Editing a nanobody against chickpea dynein light chain

The target is dynein light chain from Cicer arietinum: MTKTKRKKNASEDPTENPISMSPPPPSSPQRPSDPPKKIIIINADMGRDMQWEAFDISVTVFEHFSEDRTIAEEIKSEFDRIYGPTWHCIVGRNFGSFVTHKPNHFVYFYLERKAVLLFKYG

The starting nanobody, numbered sequentially along its chain like the target: QVQLQESGGGLVQAGGSLRLSCAASGNLFRFPTLGWYRQAPGKEREFVAGIVLRKTNYADSVKGRFTISRDNAKNTVYLQMNSLKPEDTAVYYCAAYRRYINKAYWGQGTQVTVSS

Modelled complex:
């Protein structure tokens, strides 16, 4: 299951350290010059900070996994760990969906030509 | 924005142990990617240990001797360093990384000196 096969606030900009610390994180051959990944939000009922978490986790998961079911499982598992159960995640290219979700706990977006549906219910 | 602060460095004899801590002003569990790096005098900063999602990884030079962990309740990431060698002497930095915007946040570093 753990096989690896890959968005707003100015408050996310740190004051620069006098020593240049651009090297990519250890688990990925990521270069500082890589462009930000493009996220297209389709629908959201979620606070901005939580949305950023969803995007960050998703980008991270997409970098390490390619199978849609594994991607969905990893994203949902991280949200359960961070925010408590029970989250649900669906990843794929072409699906219809309709779900009940807790207020402020729903986001639906595209990343790398795949839709990611993430919400809390139960 | 997150601000990181390392502590726990110091002078230790070869074969000894130290535990480094990295405290955050922001919520660390919002970062799927966390790590420790080190920089010895005259050398480039190098990776030591990291957490990506739930998985840990280590530089070959420290495998079996160092352990990274995090405690989300205390908003802290740790580096347990055992069987220290003079070659481990360096300034140790913790880092948090946002993959979504390709942005790293670094601490100011803590000195570890391992004497023979």
């Amino acid at each position: 299951m753990t096989k690896t096969k890959r968005k707003k606030n100015a408050s996310e900009d740190p004051t620069e350290n006098p020593i240049s610390m651009s090297p990519p994180p250890p688990s990925s051959p990521q270069r500082p010059s890589d462009p930000p990944k493009k996220i297209i939000i389709i629908n959201a009922d979620m606070g901005r900070d939580m949305q950023w978490e969803a995007f960050d986790i998703s980008v991270t998961v997409f970098e390490h996994f390619s199978e849609d079911r594994t991607i969905a499982e990893e994203i949902k598992s991280e949200f359960d760990r961070i925010y408590g159960p029970t989250w649900h995640c669906i990843v794929g290219r072409n699906f219809g969906s309709f779900v009940t979700h807790k207020p402020n706990h729903f986001v639906y977006f595209y990343l790398e030509r795949k839709a990611v549906l993430l919400f809390k219910y139960g | 924005q997150v601000q990181l602060q390392e502590s726990g460095g110091g002078l230790v004899q070869a074969g000894g142990s130290l535990r480094l801590s990295c405290a955050a002003s922001g919520n660390l569990f919002r970062f799927p990617t966390l790590g420790w790096y080190r920089q010895a005098p005259g050398k480039e900063r190098e990776f030591v240990a990291g957490i990506v999602l739930r998985k840990t990884n280590y530089a070959d030079s420290v495998k079996g001797r160092f352990t990274i962990s995090r405690d989300n309740a205390k908003n802290t990431v740790y580096l347990q360093m055992n069987s220290l060698k003079p070659e481990d002497t360096a300034v140790y930095y913790c880092a948090a990384y946002r993959r979504y915007i390709n942005k790293a946040y670094w601490g100011q570093g803590t000195q570890v000196t391992v004497s023979s």

Every structure and every effect on binding described here comes from computation, not from experiment.

1. The first candidate is P32N/V52W, with the starting design as the reference. The binder's P32, in CDR1, rests on target helix residues D56, I57 and T60, while V52, in CDR2, only grazes T60 and H64. The predicted verdict on P32N/V52W is reduced binding. No reliable pose emerges, so new contacts cannot be described. Losing the proline's rigid, nonpolar surface or crowding the helix with tryptophan could each be responsible.

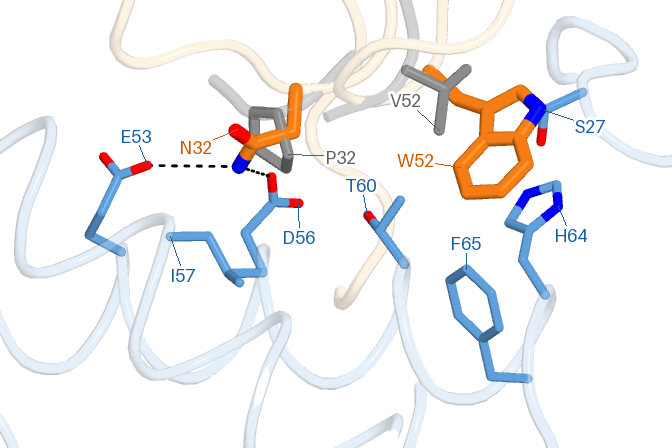
P32N/V52W near target D56, I57, T60 and H64, with old side chains in gray, new ones in orange and target residues in blue. Each close-up shows one of several predicted models, with close polar atoms joined by dashes; some don't hold up in repeat predictions, and the text doesn't count them.

2. N57T changes a CDR2 residue that has no lasting contact with the target. In this variant, the modelled bond with the target is about as strong as in the reference. T57 meets the target's M21, and the pose shifts to bring binder F47, R99 and N102 against target P23, P24 and D34, respectively. These contacts all involve target loops and apparently add little, so the starting design remains the reference.

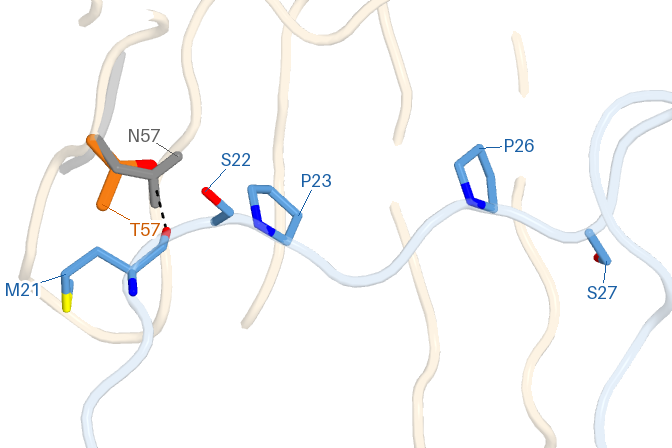
N57T with target M21, S22, P23, P26 and S27.

3. R30H/N57F combines an edit at R30, a CDR1 residue lying against the target's E53, with another at the uninvolved N57. In terms of predicted binding, the pair leaves the binder on par with the reference. H30 hydrogen-bonds to E53 and also reaches target I82 and Y83, while F57 finds no steady partner. The contacts do not explain why the extra reach brings no gain, and neither edit is kept.

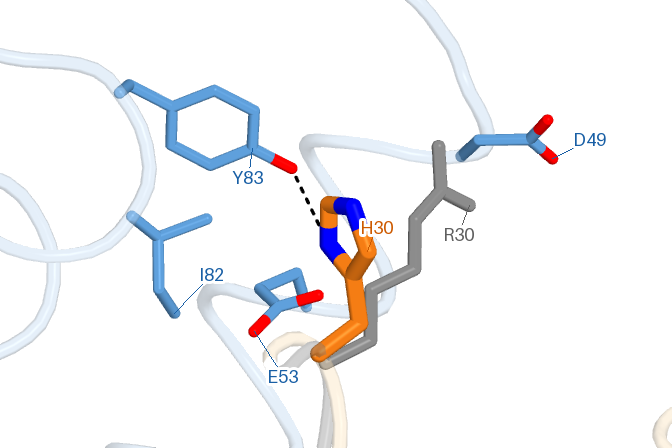
R30H with target D49, E53, I82 and Y83.

4. Y100F removes a hydroxyl from CDR3. Y100 sits against target I39, F55 and D56, and its backbone hydrogen-bonds to D56. The Y100F variant should bind the target about as well as the reference. In a shifted pose, F100 trades I39 for W52 and V59, keeps the D56 bond and adds a backbone-to-backbone bond with target K37. The hydroxyl seems dispensable on this largely hydrophobic patch, but the edit is not adopted.

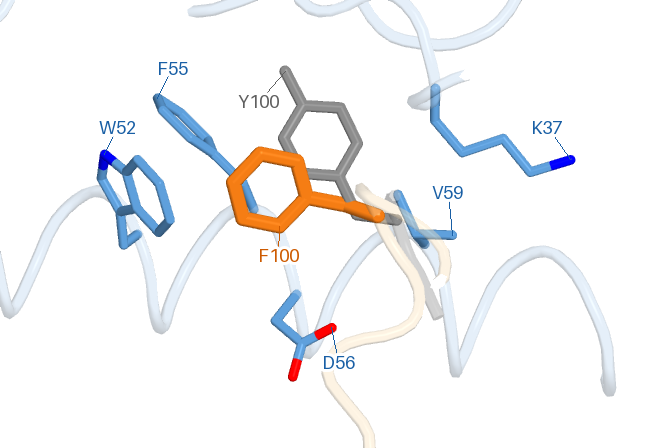
Y100F with target K37, W52, F55, D56 and V59, the old binder laid onto the new pose.

5. R54P replaces the CDR2 arginine that forms salt bridges with E74 and E78 on a second target helix. The computation places R54P far below the reference for binding, and yields no dependable pose. Proline cannot pair with the glutamates, and its ring restricts the backbone. Lost charge, a distorted loop or both are plausible causes.

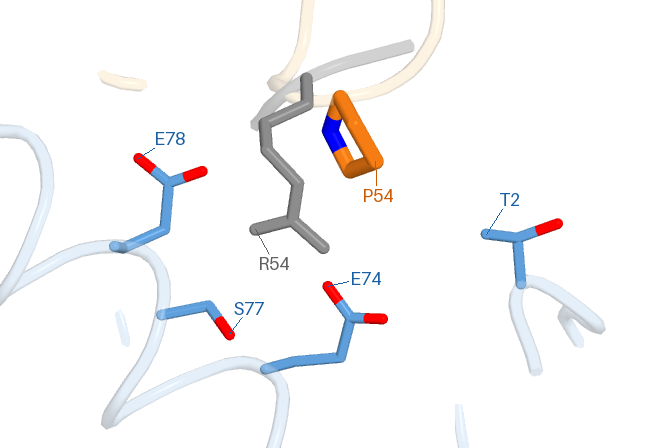
R54P with target E74, S77 and E78, the variant laid onto the earlier design's pose.

6. F31T/Y105H replaces two aromatic residues, in CDR1 and CDR3, neither of which touches the target consistently. The predicted verdict is essentially unchanged binding. T31 just brushes the target's E53, and H105 stays out of contact. The pose moves, separating binder F29 from target I82 and breaking the backbone bond from binder R99 to target D56, without evident cost. Both original rings appear dispensable, though the reference stays as it is.

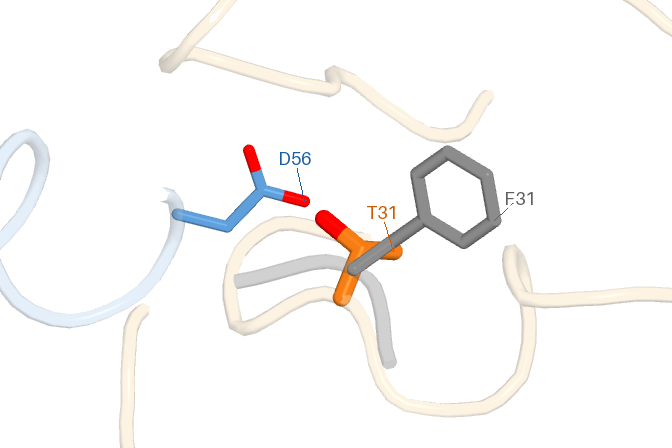
F31T with target D56.

7. F29L exchanges the CDR1 phenylalanine that leans on the target's I82 for a smaller aliphatic side chain. In the F29L variant, the bond with the target is expected to be about as strong as in the reference. The pose shifts, and L29 makes only glancing contact with target R81. This suggests that the ring's contact with I82 contributes little. The edit is set aside.

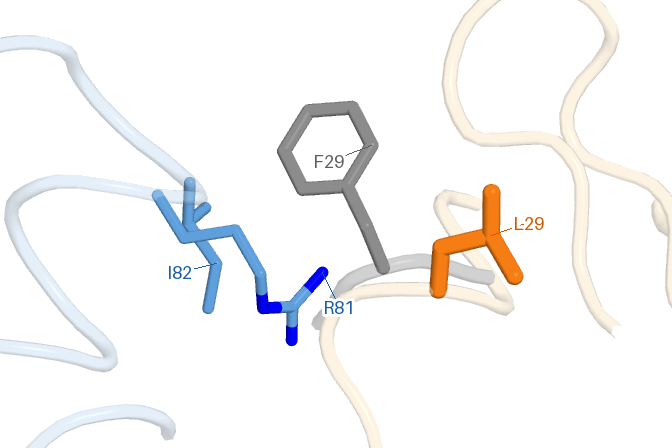
F29L with target R81 and I82.

8. R98K swaps one positive residue for another in CDR3, where R98 lies along the target's D56 and forms a salt bridge with it. For binding, R98K presumably leaves the binder comparable to the reference. K98 bridges to both E53 and D56, while a change in pose takes binder P32 off D56. Positive charge probably matters more than exact shape beside these acidic residues. The reference retains R98.

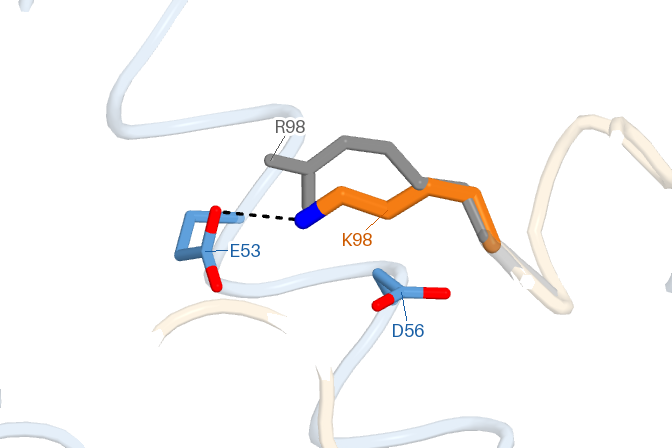
R98K with target E53 and D56, the old binder laid onto the new pose.

9. Y100H puts a smaller, more polar ring in place of the tyrosine that contacts target I39, F55 and D56. The variant should hold the target about as tightly as the reference. H100 preserves those contacts in a shifted pose, reaches W52, and gains both a second hydrogen bond to D56 and the backbone bond with K37. Burying polar groups costs them their bonds to water, which may offset the additions. Y100H is not kept.

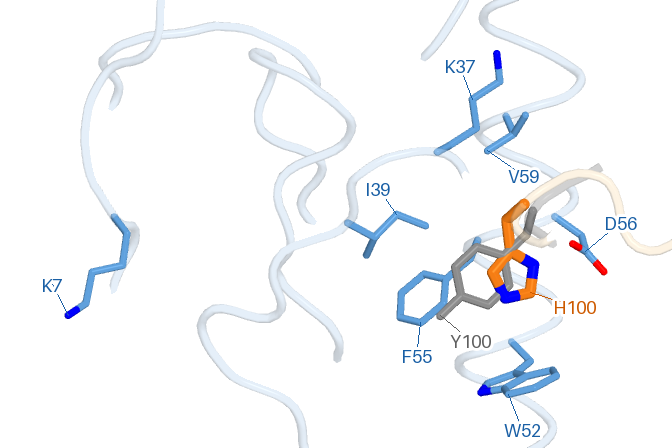
Y100H with target K37, I39, W52, F55, D56 and V59.

10. Y100P alters the backbone as well as the side chain of Y100, both of which engage the target's D56. Its computed binding falls below that of the reference. P100 still touches target W52, F55, D56 and V59 and bonds to the K37 backbone, but the hydrogen bond to D56 is gone. Proline has no amide hydrogen to donate, which likely explains part of the decline. As the pose shifts, binder R98 and R99 also lose packing against D56 and E63, respectively.

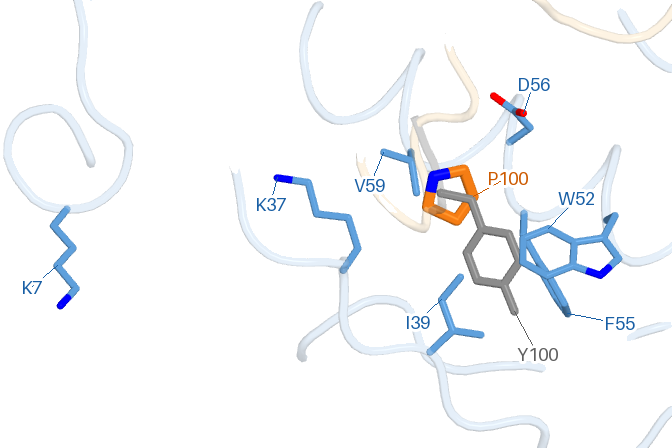
Y100P with target K37, I39, W52, F55, D56 and V59.

11. F29M places a flexible, nonpolar chain where the binder's F29 meets target I82. The modelled verdict on F29M is no real change in binding. M29 lies against both R81 and I82, while the adjusted pose loosens binder R99 from target E63. With phenylalanine, leucine and methionine faring alike, position 29 looks tolerant. The starting design is still the reference.

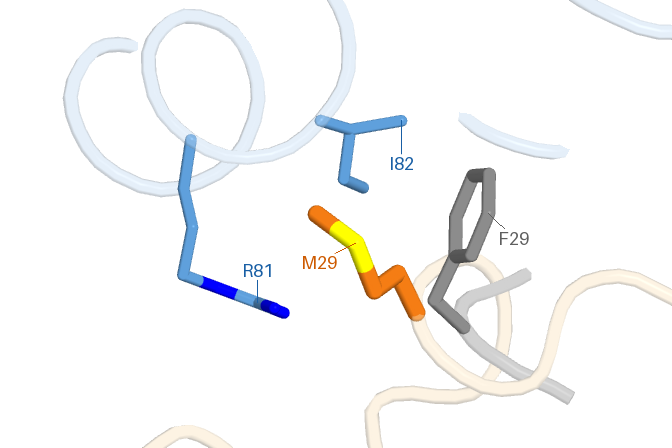
F29M with target R81 and I82.

12. Y100L substitutes a branched aliphatic side chain for the ring that rests on target I39, F55 and D56. In the Y100L variant, the predicted bond with the target is stronger than in the reference. L100 nestles against W52, F55 and D56 and retains the backbone bond to D56. The pose shifts: binder R54 exchanges target E78 for E73 and leans on S77, and binder N57 reaches target M21. A compact hydrophobic group may fit this helix face better than a ring, letting the other loops settle differently. Y100L becomes the reference.

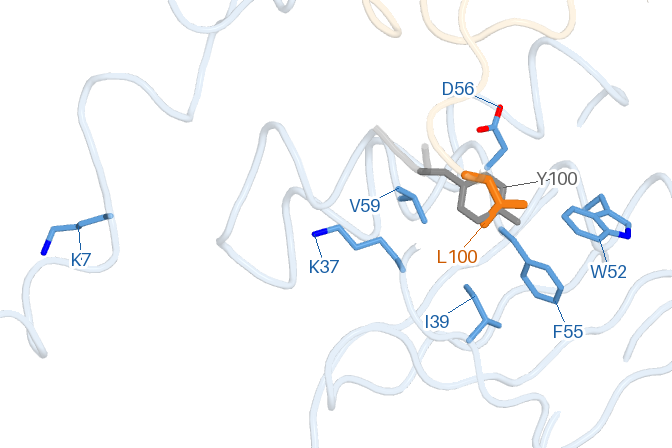
Y100L with target K37, I39, W52, F55, D56 and V59.

13. L100W installs the largest aromatic side chain where the binder's L100 touches target W52, F55 and D56. As a binder, the variant is predicted to be inferior to the reference. W100 keeps these contacts and adds I39 and the K37 backbone bond. However, binder R54 returns from E73 and S77 to E78, and binder F29 loses a backbone hydrogen bond that it makes to target R81 in the reference. The added bulk seems to undo the arrangement that leucine allows, so L100 stays.

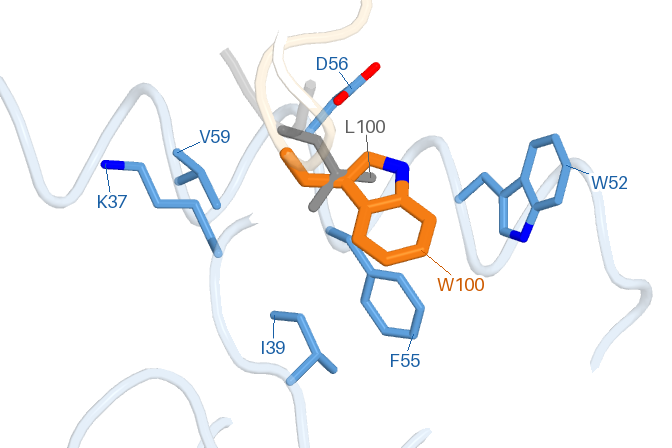
L100W with target K37, I39, W52, F55, D56 and V59.

14. R99V/L100R edits adjacent CDR3 residues. R99 lies on target T60 and forms a salt bridge with E63, L100 sits on W52 and F55, and both bond to D56 through their backbones. The variant should bind far less tightly than the reference. V99 touches V59 and E63, and R100 gains a salt bridge to D56 but leaves W52. Both backbone bonds vanish in the altered pose, as do the bridges from binder R54 to E73 and R98 to E53. A charge on the hydrophobic patch and a valine unable to bond with E63 are both suspects, and their effects cannot be separated.

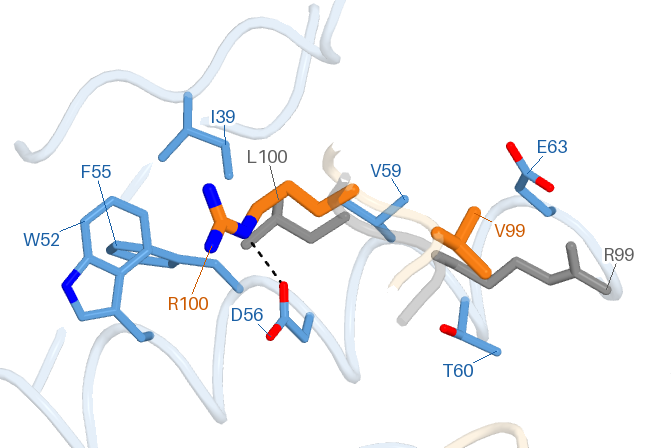
R99V/L100R with target W52, F55, D56, V59, T60 and E63.

15. L53Y/R54H changes two CDR2 residues. L53 sits between the target helices, against T60, V61 and E78, while R54 pairs with E73 and E74 and rests on S77. The prediction puts this candidate far below the reference for binding, with no trustworthy pose. Tyrosine may be too large for the leucine's niche, and histidine is shorter than arginine and mostly uncharged. The result fits a need for charge at 54, as R54P does, but does not isolate it.

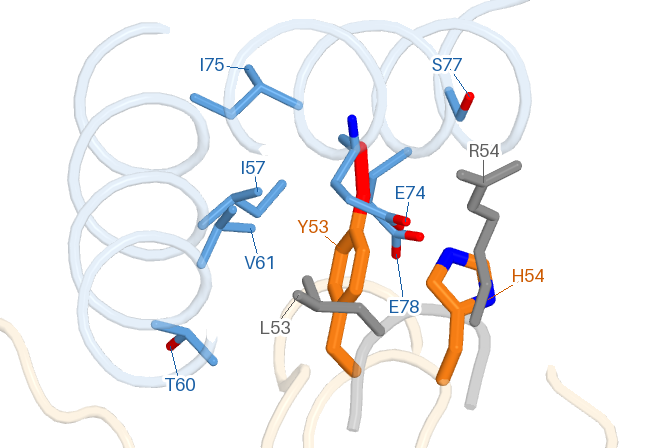
L53Y/R54H with target T60, V61, E74, S77 and E78.

16. F31A/R99S shortens two side chains. The binder's F31 only skims target R81 in the reference, whereas R99 contacts T60, pairs with E63 and bonds to D56 through its backbone. The predicted verdict is greatly improved binding. A31 remains marginal, while S99 keeps the D56 bond, touches V59 and hydrogen-bonds to T60 and E63. In the new pose, binder R30 meets target I82 as F29 lets go of R81 and I82. Serine's short reach may seat CDR3 more snugly on the helix, though removing the F31 ring could also contribute. Both edits are carried forward.

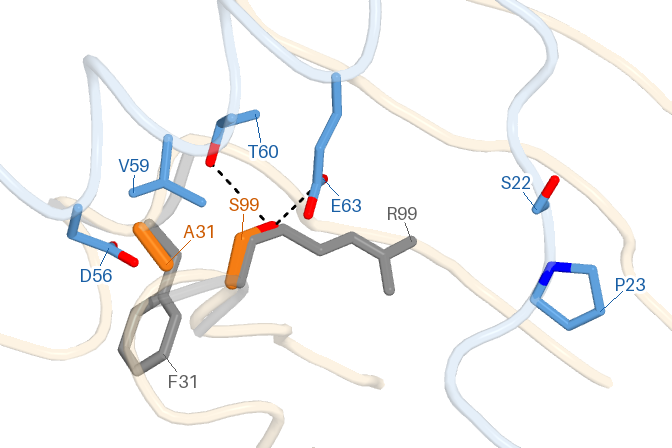
F31A/R99S with target D56, V59, T60 and E63.

The best design overall is F31A/R99S/Y100L, which has a confidently modelled interface and is predicted to bind far better than the starting nanobody: QVQLQESGGGLVQAGGSLRLSCAASGNLFRAPTLGWYRQAPGKEREFVAGIVLRKTNYADSVKGRFTISRDNAKNTVYLQMNSLKPEDTAVYYCAAYRSLINKAYWGQGTQVTVSS

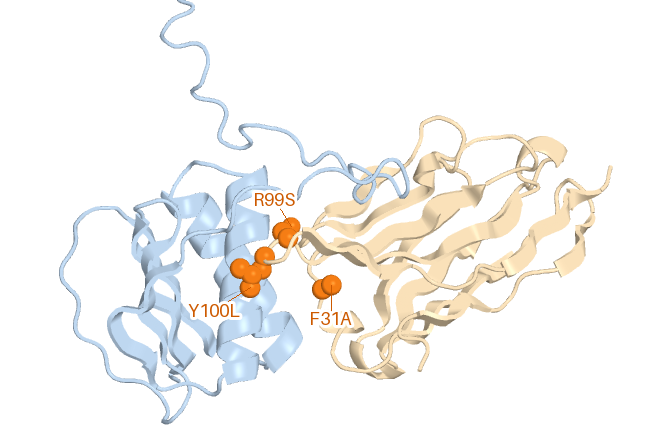
The final complex, with the target in pale blue, the binder in pale orange and the side chains that differ from the start as orange spheres.

The predictions favor a binder that lays CDR3 along the target helix running from W52 to H64. Binder position 98 suits a positive residue, arginine or lysine, facing target E53 and D56. Position 99 does well with a small polar serine bonding to target T60 and E63, although that evidence comes paired with F31A. Position 100 does best with a compact leucine on target W52 and F55, and the backbones of both 99 and 100 should remain free to bond with D56.

In CDR1 and CDR2, the predictions support keeping P32 against target I57 and T60, a modest side chain at 52, L53 between the helices, and R54 beside the acidic E73 and E74. Of these, only R54 is tested alone. Binder positions 29, 30, 31, 57 and 105 appear more forgiving.

The models disfavor proline at 54 or 100, tryptophan in place of L100, and the pairs P32N/V52W, L53Y/R54H and R99V/L100R. Extra contacts alone are a poor guide, since several candidates gain them with no predicted benefit. This target appears to reward side chains whose size and charge match the surface of its two helices.